# A nanobody against a DUF2508 domain-containing protein

An arginine projects from a helix of this DUF2508 domain-containing protein, with leucines and a tyrosine around it and a row of glutamates on a neighboring helix. This largely helical surface is the site addressed by a 113-residue nanobody (VHH). All structures and effects on binding described here come from computation, not experiment.

Target sequence: MLQTPSKTTRTLLSPRIPRDNEHERYHPELEEELKECLFCLRRNAMMFDLEVDSDLIEQRIYERQALLCRYRYLLARARELGLHTILKKYQPIG

Starting nanobody: EVQLVESGGGVVQPGGSLRLSCVASRIDVSLSSTAWYRQTPGNQRDWLATIWFTGTLKYADSVKGRFTVSRDNAKNTVYLQMNSLRPEDTALYYCRDTLRGYWGQGTLVTVSS

Predicted starting complex, target first:
């Protein structure tokens, strides 16, 4: 007997903890948010290498800074929630 | 202060369609990420779909092809278009701001004859 993918298993395990742990502390999507943010950072770096116009190059630099701010926010959320496995897997940038 | 309010639920026959709305206040949906979930009695909330701040979309296999997420930034609203509804789609539907972790209060969808 095989269980469905880990998302289903995670969902089943998550309800074991009552809603009394407050919704603000329950954030199963946090790792997916970090992954999306890192994907955008990688894409930004690739597009930066392709730009030749100085103003568009500068735009890519500011886009990178905005993405870094989002990433730091997500890591701060992970620290607030005590998500040590995530904090080991996703390290600060810069 | 941050609120997500779902609406558009109701009773519909099998094969019908509904569009759910998630109206946000005190956050900008265009700069956040929004997910839709549903919950049936006795079960956990099941993830259905996510729209990220980039506009990237992801759907659960169980609803792919029948449900569509869209966003209207001018109205600060995220939509879930549900087509070809089945009795097993009967559930309480929630939206969630996945950047900050906030939930809406839910809107009930009932699919029955």

Residues are numbered sequentially along each chain, without an antibody numbering scheme. In the starting model, the arginine, target Arg70, hydrogen-bonds to Ser33 and the Leu31 backbone in the binder's CDR1, and lies against Phe53 of CDR2 and Leu99 of CDR3. The target's Glu29, Glu33 and Glu36 accept hydrogen bonds from the binder.

Every edit is made in the nanobody, and each variant is compared with the baseline, the best design up to that point.

## 1. CDR2 and CDR3

Phe53→Trp/Arg100→Asp is expected to be a weaker binder than the starting design. In the baseline, Phe53 rests on target Leu67 and Arg70, while the Arg100 backbone hydrogen-bonds to target Arg77. Tryptophan needs more room and aspartate reverses a charge, so either could be responsible. The variant has no reliable pose, and the baseline stays.

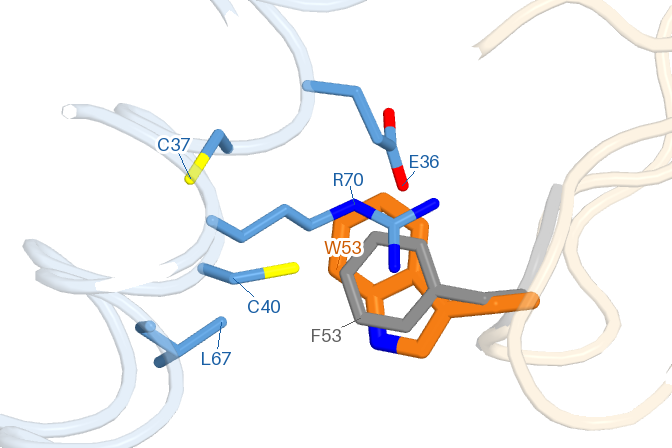
Phe53→Trp overlaid on the baseline pose near target Leu67 and Arg70, with the old side chain gray, the new one orange and target residues blue. Here and below, any dashes link polar atoms that lie close in one sampled model; the discussion ignores those that don't recur across predictions.

## 2. CDR2 and CDR3

With Phe53→Leu/Thr56→Pro/Arg96→Lys, predicted affinity falls sharply. Binder Arg96 forms a salt bridge with target Glu29 and a hydrogen bond to the target's Tyr26 backbone. Lysine keeps the charge but lacks the branched donor group. Leucine removes the ring at 53, and proline constrains CDR2 where it grazes target Glu36. No dependable model distinguishes these possible costs.

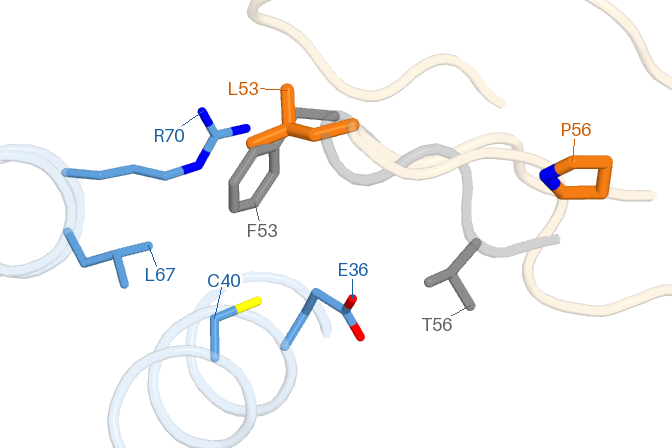
Phe53→Leu and Thr56→Pro on the baseline pose, with target Glu36, Cys40, Leu67 and Arg70.

## 3. CDR2 and CDR3

Lys58→Arg/Gly101→His brings a large predicted loss. Both positions are peripheral: Lys58 only brushes target Glu32, and Gly101 lies at the edge of target His23 and His27. Replacing glycine may crowd or stiffen CDR3, but the variant cannot be placed with confidence, and such light contacts do not explain the loss.

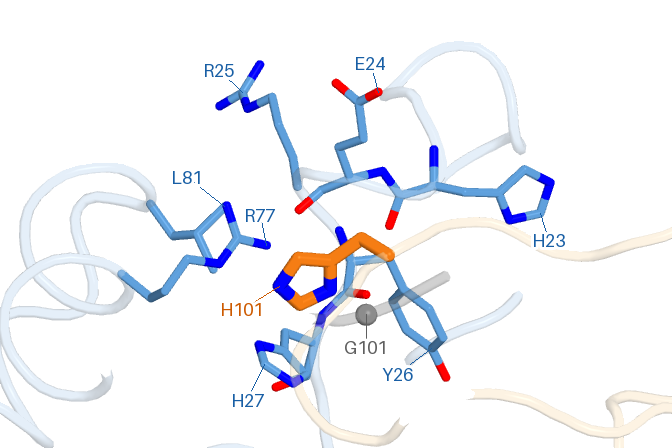
Gly101→His superimposed on the baseline pose near target His23, His27 and Arg77.

## 4. CDR2 and CDR3

Phe53→Thr/Thr56→Arg/Arg100→Glu is computed to be strongly unfavorable. Threonine is too small to cover target Leu67 and Arg70 as phenylalanine does. Arginine near target Glu36 and glutamate near target Arg77 look complementary, but the baseline holds Arg77 through the backbone at 100, so a new salt bridge is not assured. The variant's pose is unresolved.

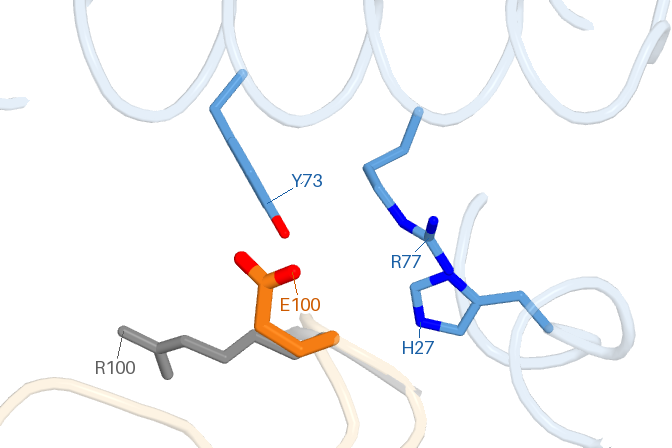
Arg100→Glu on the baseline pose, beside target His27, Tyr73 and Arg77.

## 5. CDR2 and CDR3

Predicted affinity decreases steeply with Thr54→Tyr/Arg96→Val/Leu99→Met. Tyrosine puts a bulky ring where Thr54 hydrogen-bonds to target Glu36, and valine cannot pair with target Glu29. Methionine brings a more flexible chain to the patch formed by target Arg70, Tyr73 and Leu74. Losing the polar contacts is a plausible cause, though no trustworthy pose confirms it.

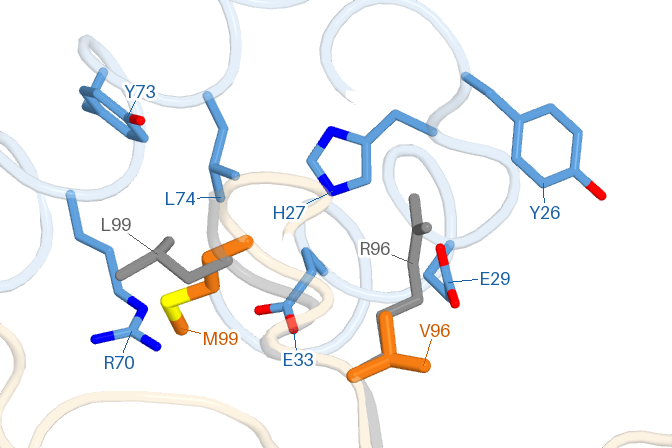
Leu99→Met and Arg96→Val laid onto the baseline pose, with target Glu29, Arg70, Tyr73 and Leu74.

## 6. All three CDRs

With Leu31→Thr/Trp52→Tyr/Leu99→Phe, predicted affinity rises. Thr31 keeps the backbone hydrogen bond to target Arg70. Tyr52 lies along target Glu32 and Glu36, as tryptophan did, and also reaches Glu33. Phe99 covers the same Arg70, Tyr73 and Leu74 patch as leucine and adds a backbone hydrogen bond to target Arg77. A flat ring plausibly suits this mixture of aromatic, aliphatic and arginine surfaces.

The pose shifts as well. Binder Thr56 gains a hydrogen bond to target Glu36, and the Thr98 backbone trades target His27 for Arg77. Binder Ser33 loses its bond to Arg70, while Arg96 releases the target's Tyr26 backbone and approaches the like charge of Arg77. The gain belongs to the edits as a group, and all three enter the new baseline.

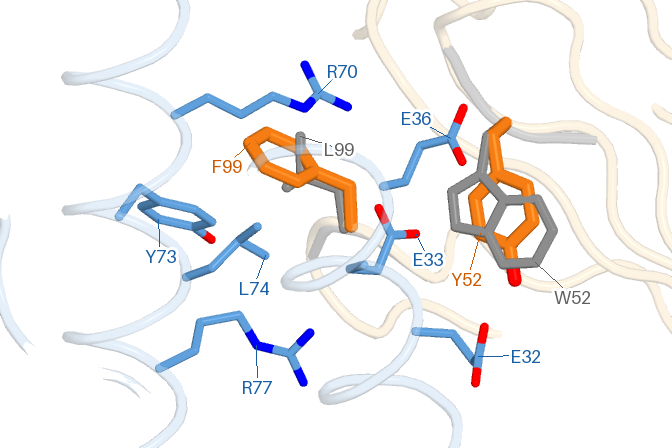
Leu99→Phe and Trp52→Tyr, with the old binder laid onto the new pose, near target Glu32, Glu33, Glu36, Arg70, Tyr73 and Leu74.

## 7. CDR1 and CDR2

Ser33→Phe/Tyr52→Asn is expected to be a much weaker binder. Phenylalanine cannot supply the hydrogen bond from Ser33 to target Glu33, and asparagine offers little of the surface that Tyr52 lays along the glutamates. Both may matter, but the model gives no credible arrangement of the complex.

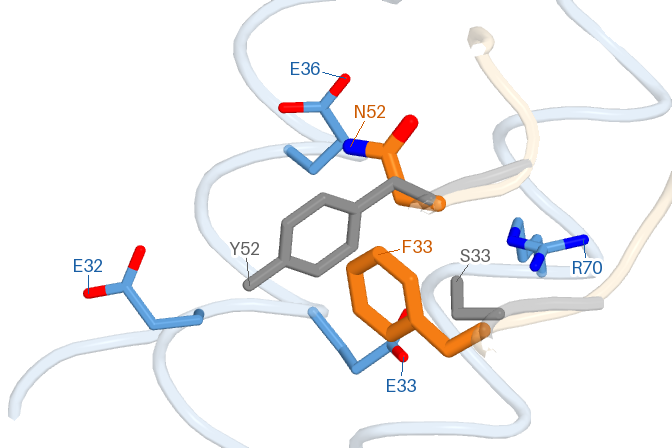
Tyr52→Asn and Ser33→Phe overlaid on the baseline pose, with target Glu32, Glu33, Glu36 and Arg70.

## 8. CDR1 and CDR2

A large predicted loss follows Thr31→Ile/Phe53→Tyr. Position 31 binds target Arg70 through its backbone, which isoleucine could in principle still do. Phe53 now sits among target Glu36, Cys40, Leu67 and Arg70, where an added hydroxyl might lack room or a partner. This remains an inference, since the variant's placement is uncertain.

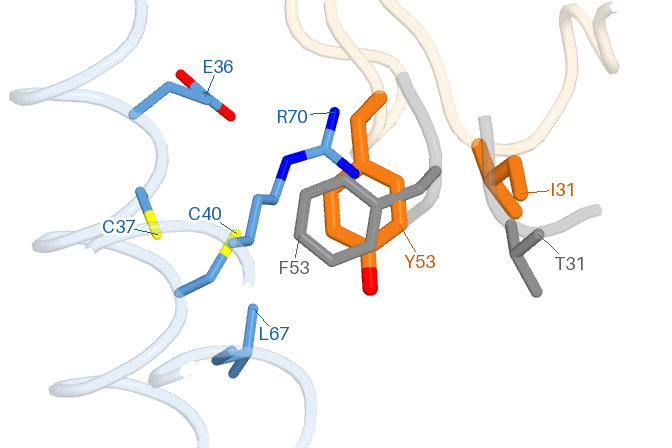
Phe53→Tyr and Thr31→Ile near target Cys37, Cys40, Leu67 and Arg70.

## 9. All three CDRs

For Ser32→Arg/Tyr52→Ile/Phe99→Val, predicted affinity falls a long way. Binder Ser32 lies just within reach of target Arg70, so arginine there could bring like charges together. The other edits replace broad rings with branched aliphatic groups, probably covering less of the target's glutamate row and its Tyr73 and Leu74 patch. No convincing pose emerges.

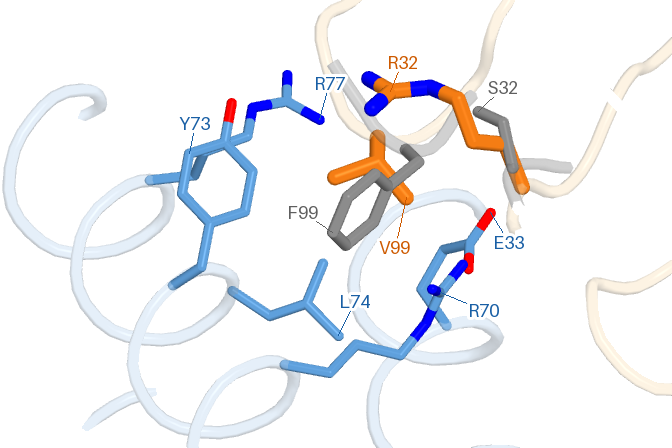
Phe99→Val and Ser32→Arg on the baseline pose, with target Arg70, Tyr73 and Leu74.

## 10. CDR1 and CDR3

The combination Thr31→Tyr/Ser33→His/Thr98→Lys is computed to be highly unfavorable. Binder Ser33 and Thr98 both hydrogen-bond to target Glu33, and Thr31 holds Arg70 through its backbone. Histidine and lysine can also donate hydrogen bonds, but all three replacements are larger and may not fit. The variant's binding mode is undetermined.

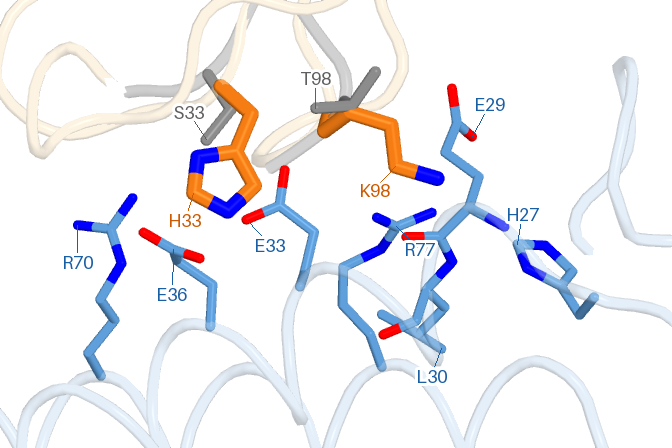
Thr98→Lys and Ser33→His superimposed on the baseline pose near target Glu29, Glu33 and Arg70.

## 11. CDR1 and CDR2

Ser33→Gln/Phe53→Gln lowers predicted affinity greatly. At 33, glutamine holds its donor farther out than the serine that meets target Glu33. At 53, it substitutes a polar amide for the ring against target Cys40 and Leu67. Poor reach and lost nonpolar packing are reasonable guesses, with no reliable pose to check them.

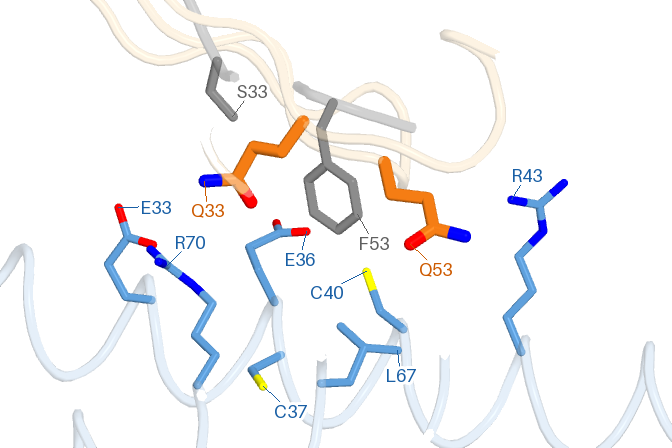
Phe53→Gln and Ser33→Gln among target Glu33, Cys40, Leu67 and Arg70.

## 12. CDR1 and CDR2

Predicted affinity decreases with Ser33→Gly/Thr54→Val. Neither edit adds bulk, and valine closely matches threonine in shape, but each deletes a hydroxyl that bonds to the target: Ser33 to Glu33, and Thr54 to Glu36. Although the pose is uncertain, the result suggests that at least one of these hydroxyls matters.

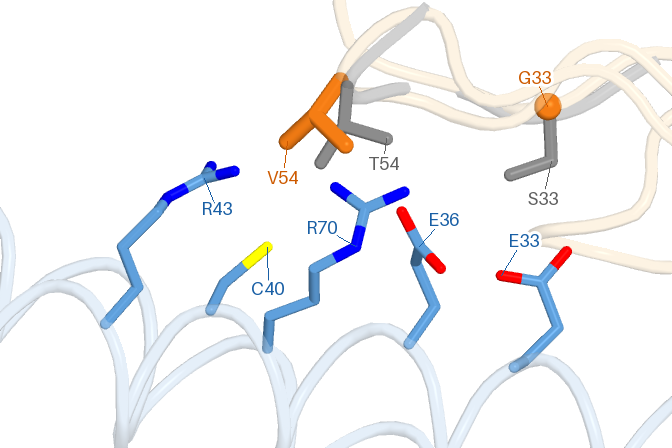
Thr54→Val and Ser33→Gly laid onto the baseline pose, with target Glu33, Glu36 and Cys40.

## 13. CDR2

Thr54→Ser/Thr56→His gives a large predicted gain. Ser54 keeps the hydrogen bond and packing with target Glu36, while giving up threonine's contact with Cys40. His56 also preserves a hydrogen bond to Glu36 and now packs against it.

The nanobody settles differently: binder Phe53 reaches target Cys37, and framework Trp47 and Trp103 meet target His27 and His23, respectively. Binder Arg100 leaves target Tyr73. Removing a methyl group and adding a ring may allow a closer fit around Glu36, though the two contributions cannot be separated. Both edits join the baseline.

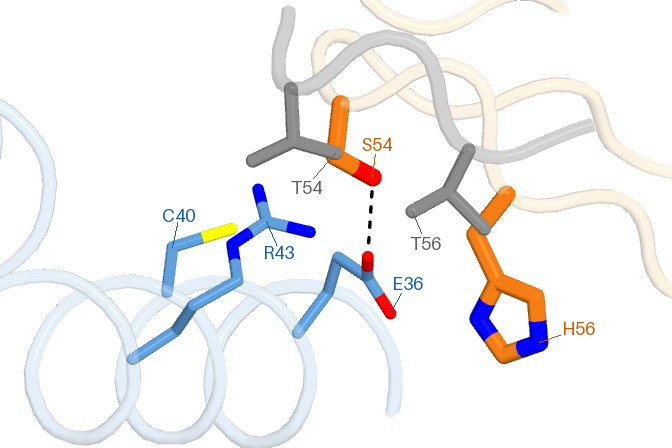
Thr54→Ser and Thr56→His beside target Glu36, Cys40 and Arg43.

## 14. CDR2 and CDR3

Against this baseline, Phe53→Tyr/Thr98→Leu is expected to be a far weaker binder. Leucine cannot make Thr98's side-chain hydrogen bond to target Glu33, and tyrosine adds a hydroxyl to a ring surrounded by target Glu36, Cys37, Cys40, Leu67 and Arg70. As in variant 8, tyrosine comes with a second edit and an unresolved pose, so its own cost is unknown.

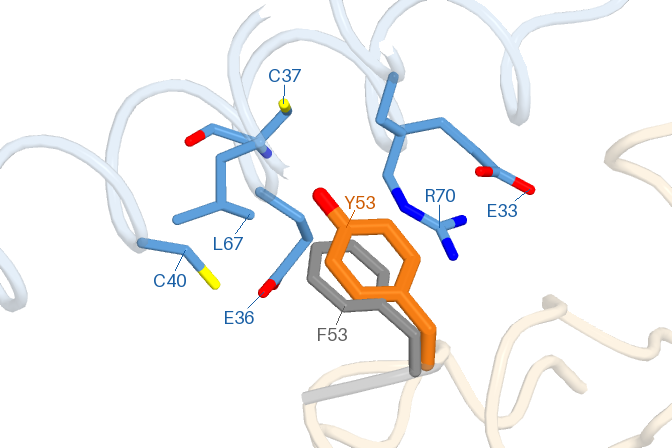
Phe53→Tyr near target Cys37, Cys40, Leu67 and Arg70.

## 15. CDR1 and CDR2

With Ser33→Asp/Lys58→Arg, predicted affinity drops substantially. Asp33 forms a salt bridge with target Arg70, but replaces serine's hydrogen bond to target Glu33 with a close approach of negative charges. Arg58 retains the salt bridge that Lys58 by now makes with target Glu32, and adds packing. In the shifted pose, binder Tyr52 loses target Glu32 and Glu33, and Trp47 loses target His27. Repulsion may outweigh the new ion pair, although Arg58 also appears in the predicted loss of variant 3.

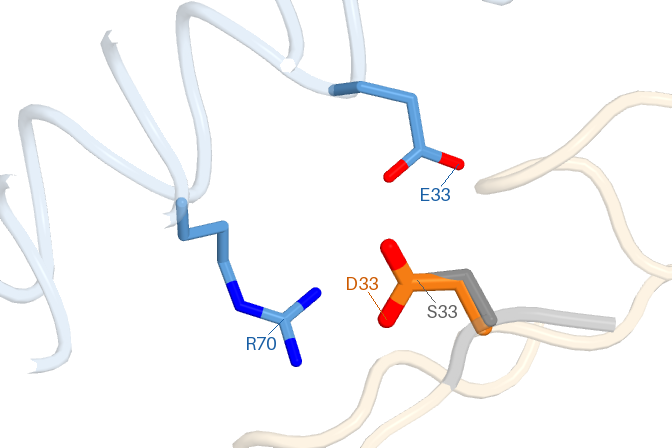
Ser33→Asp with target Glu33 and Arg70.

## 16. CDR3

Phe99→Ser/Gly101→Asp produces a large predicted loss. Ser99 makes backbone hydrogen bonds to target Glu33 and Arg77, but the ring's packing on Arg70, Tyr73 and Leu74 is gone. Asp101 merely skims target Arg77, without a salt bridge. The pose moves, binder Arg96 stops packing on target Glu29, and Trp47 leaves target His27. Arg96 also moves away from Arg77, but that relief apparently cannot offset the lost packing.

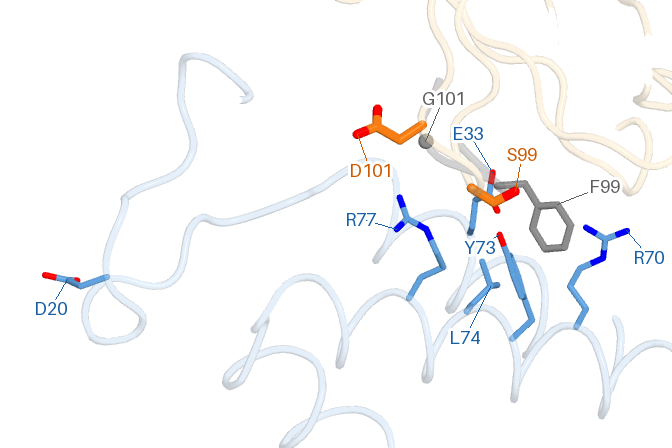
Phe99→Ser and Gly101→Asp with target Asp20, Arg70, Tyr73, Leu74 and Arg77.

## 17. CDR2 and CDR3

Tyr52→Arg/Arg96→Tyr is computed to be unfavorable. Arg52 forms salt bridges with target Glu29 and Glu33 and still lies against Glu32 and Glu36. Tyr96 gives up arginine's salt bridges to target Asp20 and Glu29, instead packing on target Pro28 and bonding to its backbone.

As the pose shifts, binder Trp47 exchanges target His27 for a hydrogen bond to Glu29, while binder Tyr37 loses Glu29 and Lys58 loses target Glu32. The new pairings seem not to repay those displaced, and the baseline is unchanged.

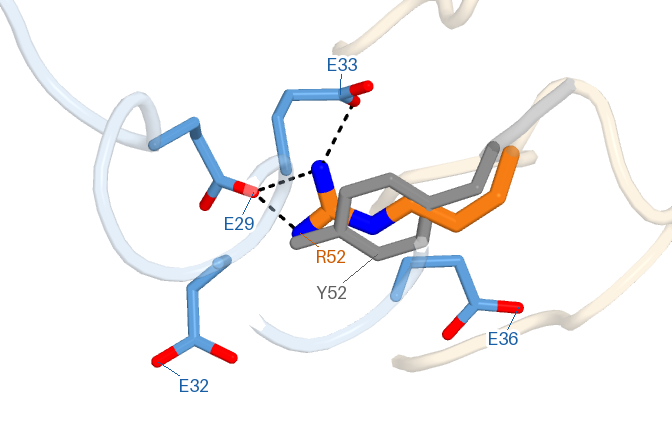
Tyr52→Arg among target Glu29, Glu32, Glu33 and Glu36.

## What the target wants from a binder

The best design is variant 13, carrying Leu31→Thr/Trp52→Tyr/Thr54→Ser/Thr56→His/Leu99→Phe. Its predicted affinity is far above that of the start, and its interface is modelled with moderate confidence.

Final nanobody: EVQLVESGGGVVQPGGSLRLSCVASRIDVSTSSTAWYRQTPGNQRDWLATIYFSGHLKYADSVKGRFTVSRDNAKNTVYLQMNSLRPEDTALYYCRDTFRGYWGQGTLVTVSS

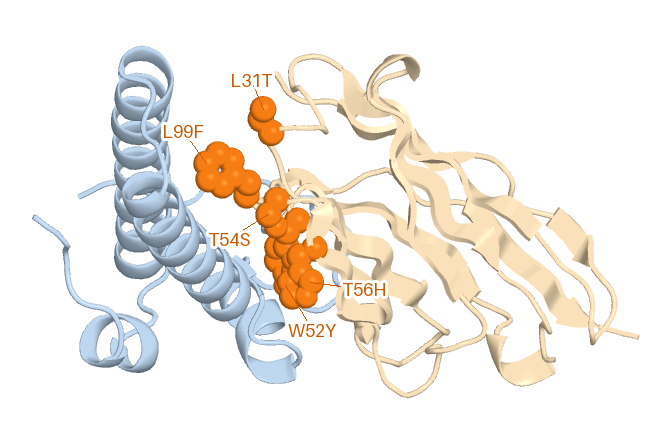
The final complex, with the target pale blue, the binder pale orange and side chains that differ from the start as orange spheres.

Because every variant combines edits, the preferences at individual positions are inferences. The predictions favor aromatic rings at three binder positions: Phe53 against target Cys37, Cys40, Leu67 and Arg70; Phe99 against Arg70, Tyr73 and Leu74; and Tyr52 along Glu32, Glu33 and Glu36.

Around the glutamates, they favor compact hydrogen-bond donors: binder Ser33 and Thr98 for target Glu33, and Ser54 with His56 for target Glu36. Binder Arg96 pairs with target Asp20 and Glu29, and Lys58 with target Glu32. The binder backbone holds target Arg70 from position 31 and Arg77 from 98 and 99, while framework Tyr37, Gln44, Trp47 and Trp103 extend the interface over target Glu29, Tyr26, His27 and His23.

The predictions argue against replacing Phe53 or Arg96, shrinking residue 99, removing the hydroxyls at 33, 54 and 98, or placing bulk or negative charge at 33. In these models, a new salt bridge is no assurance of a gain when the surrounding packing and hydrogen bonds are disturbed.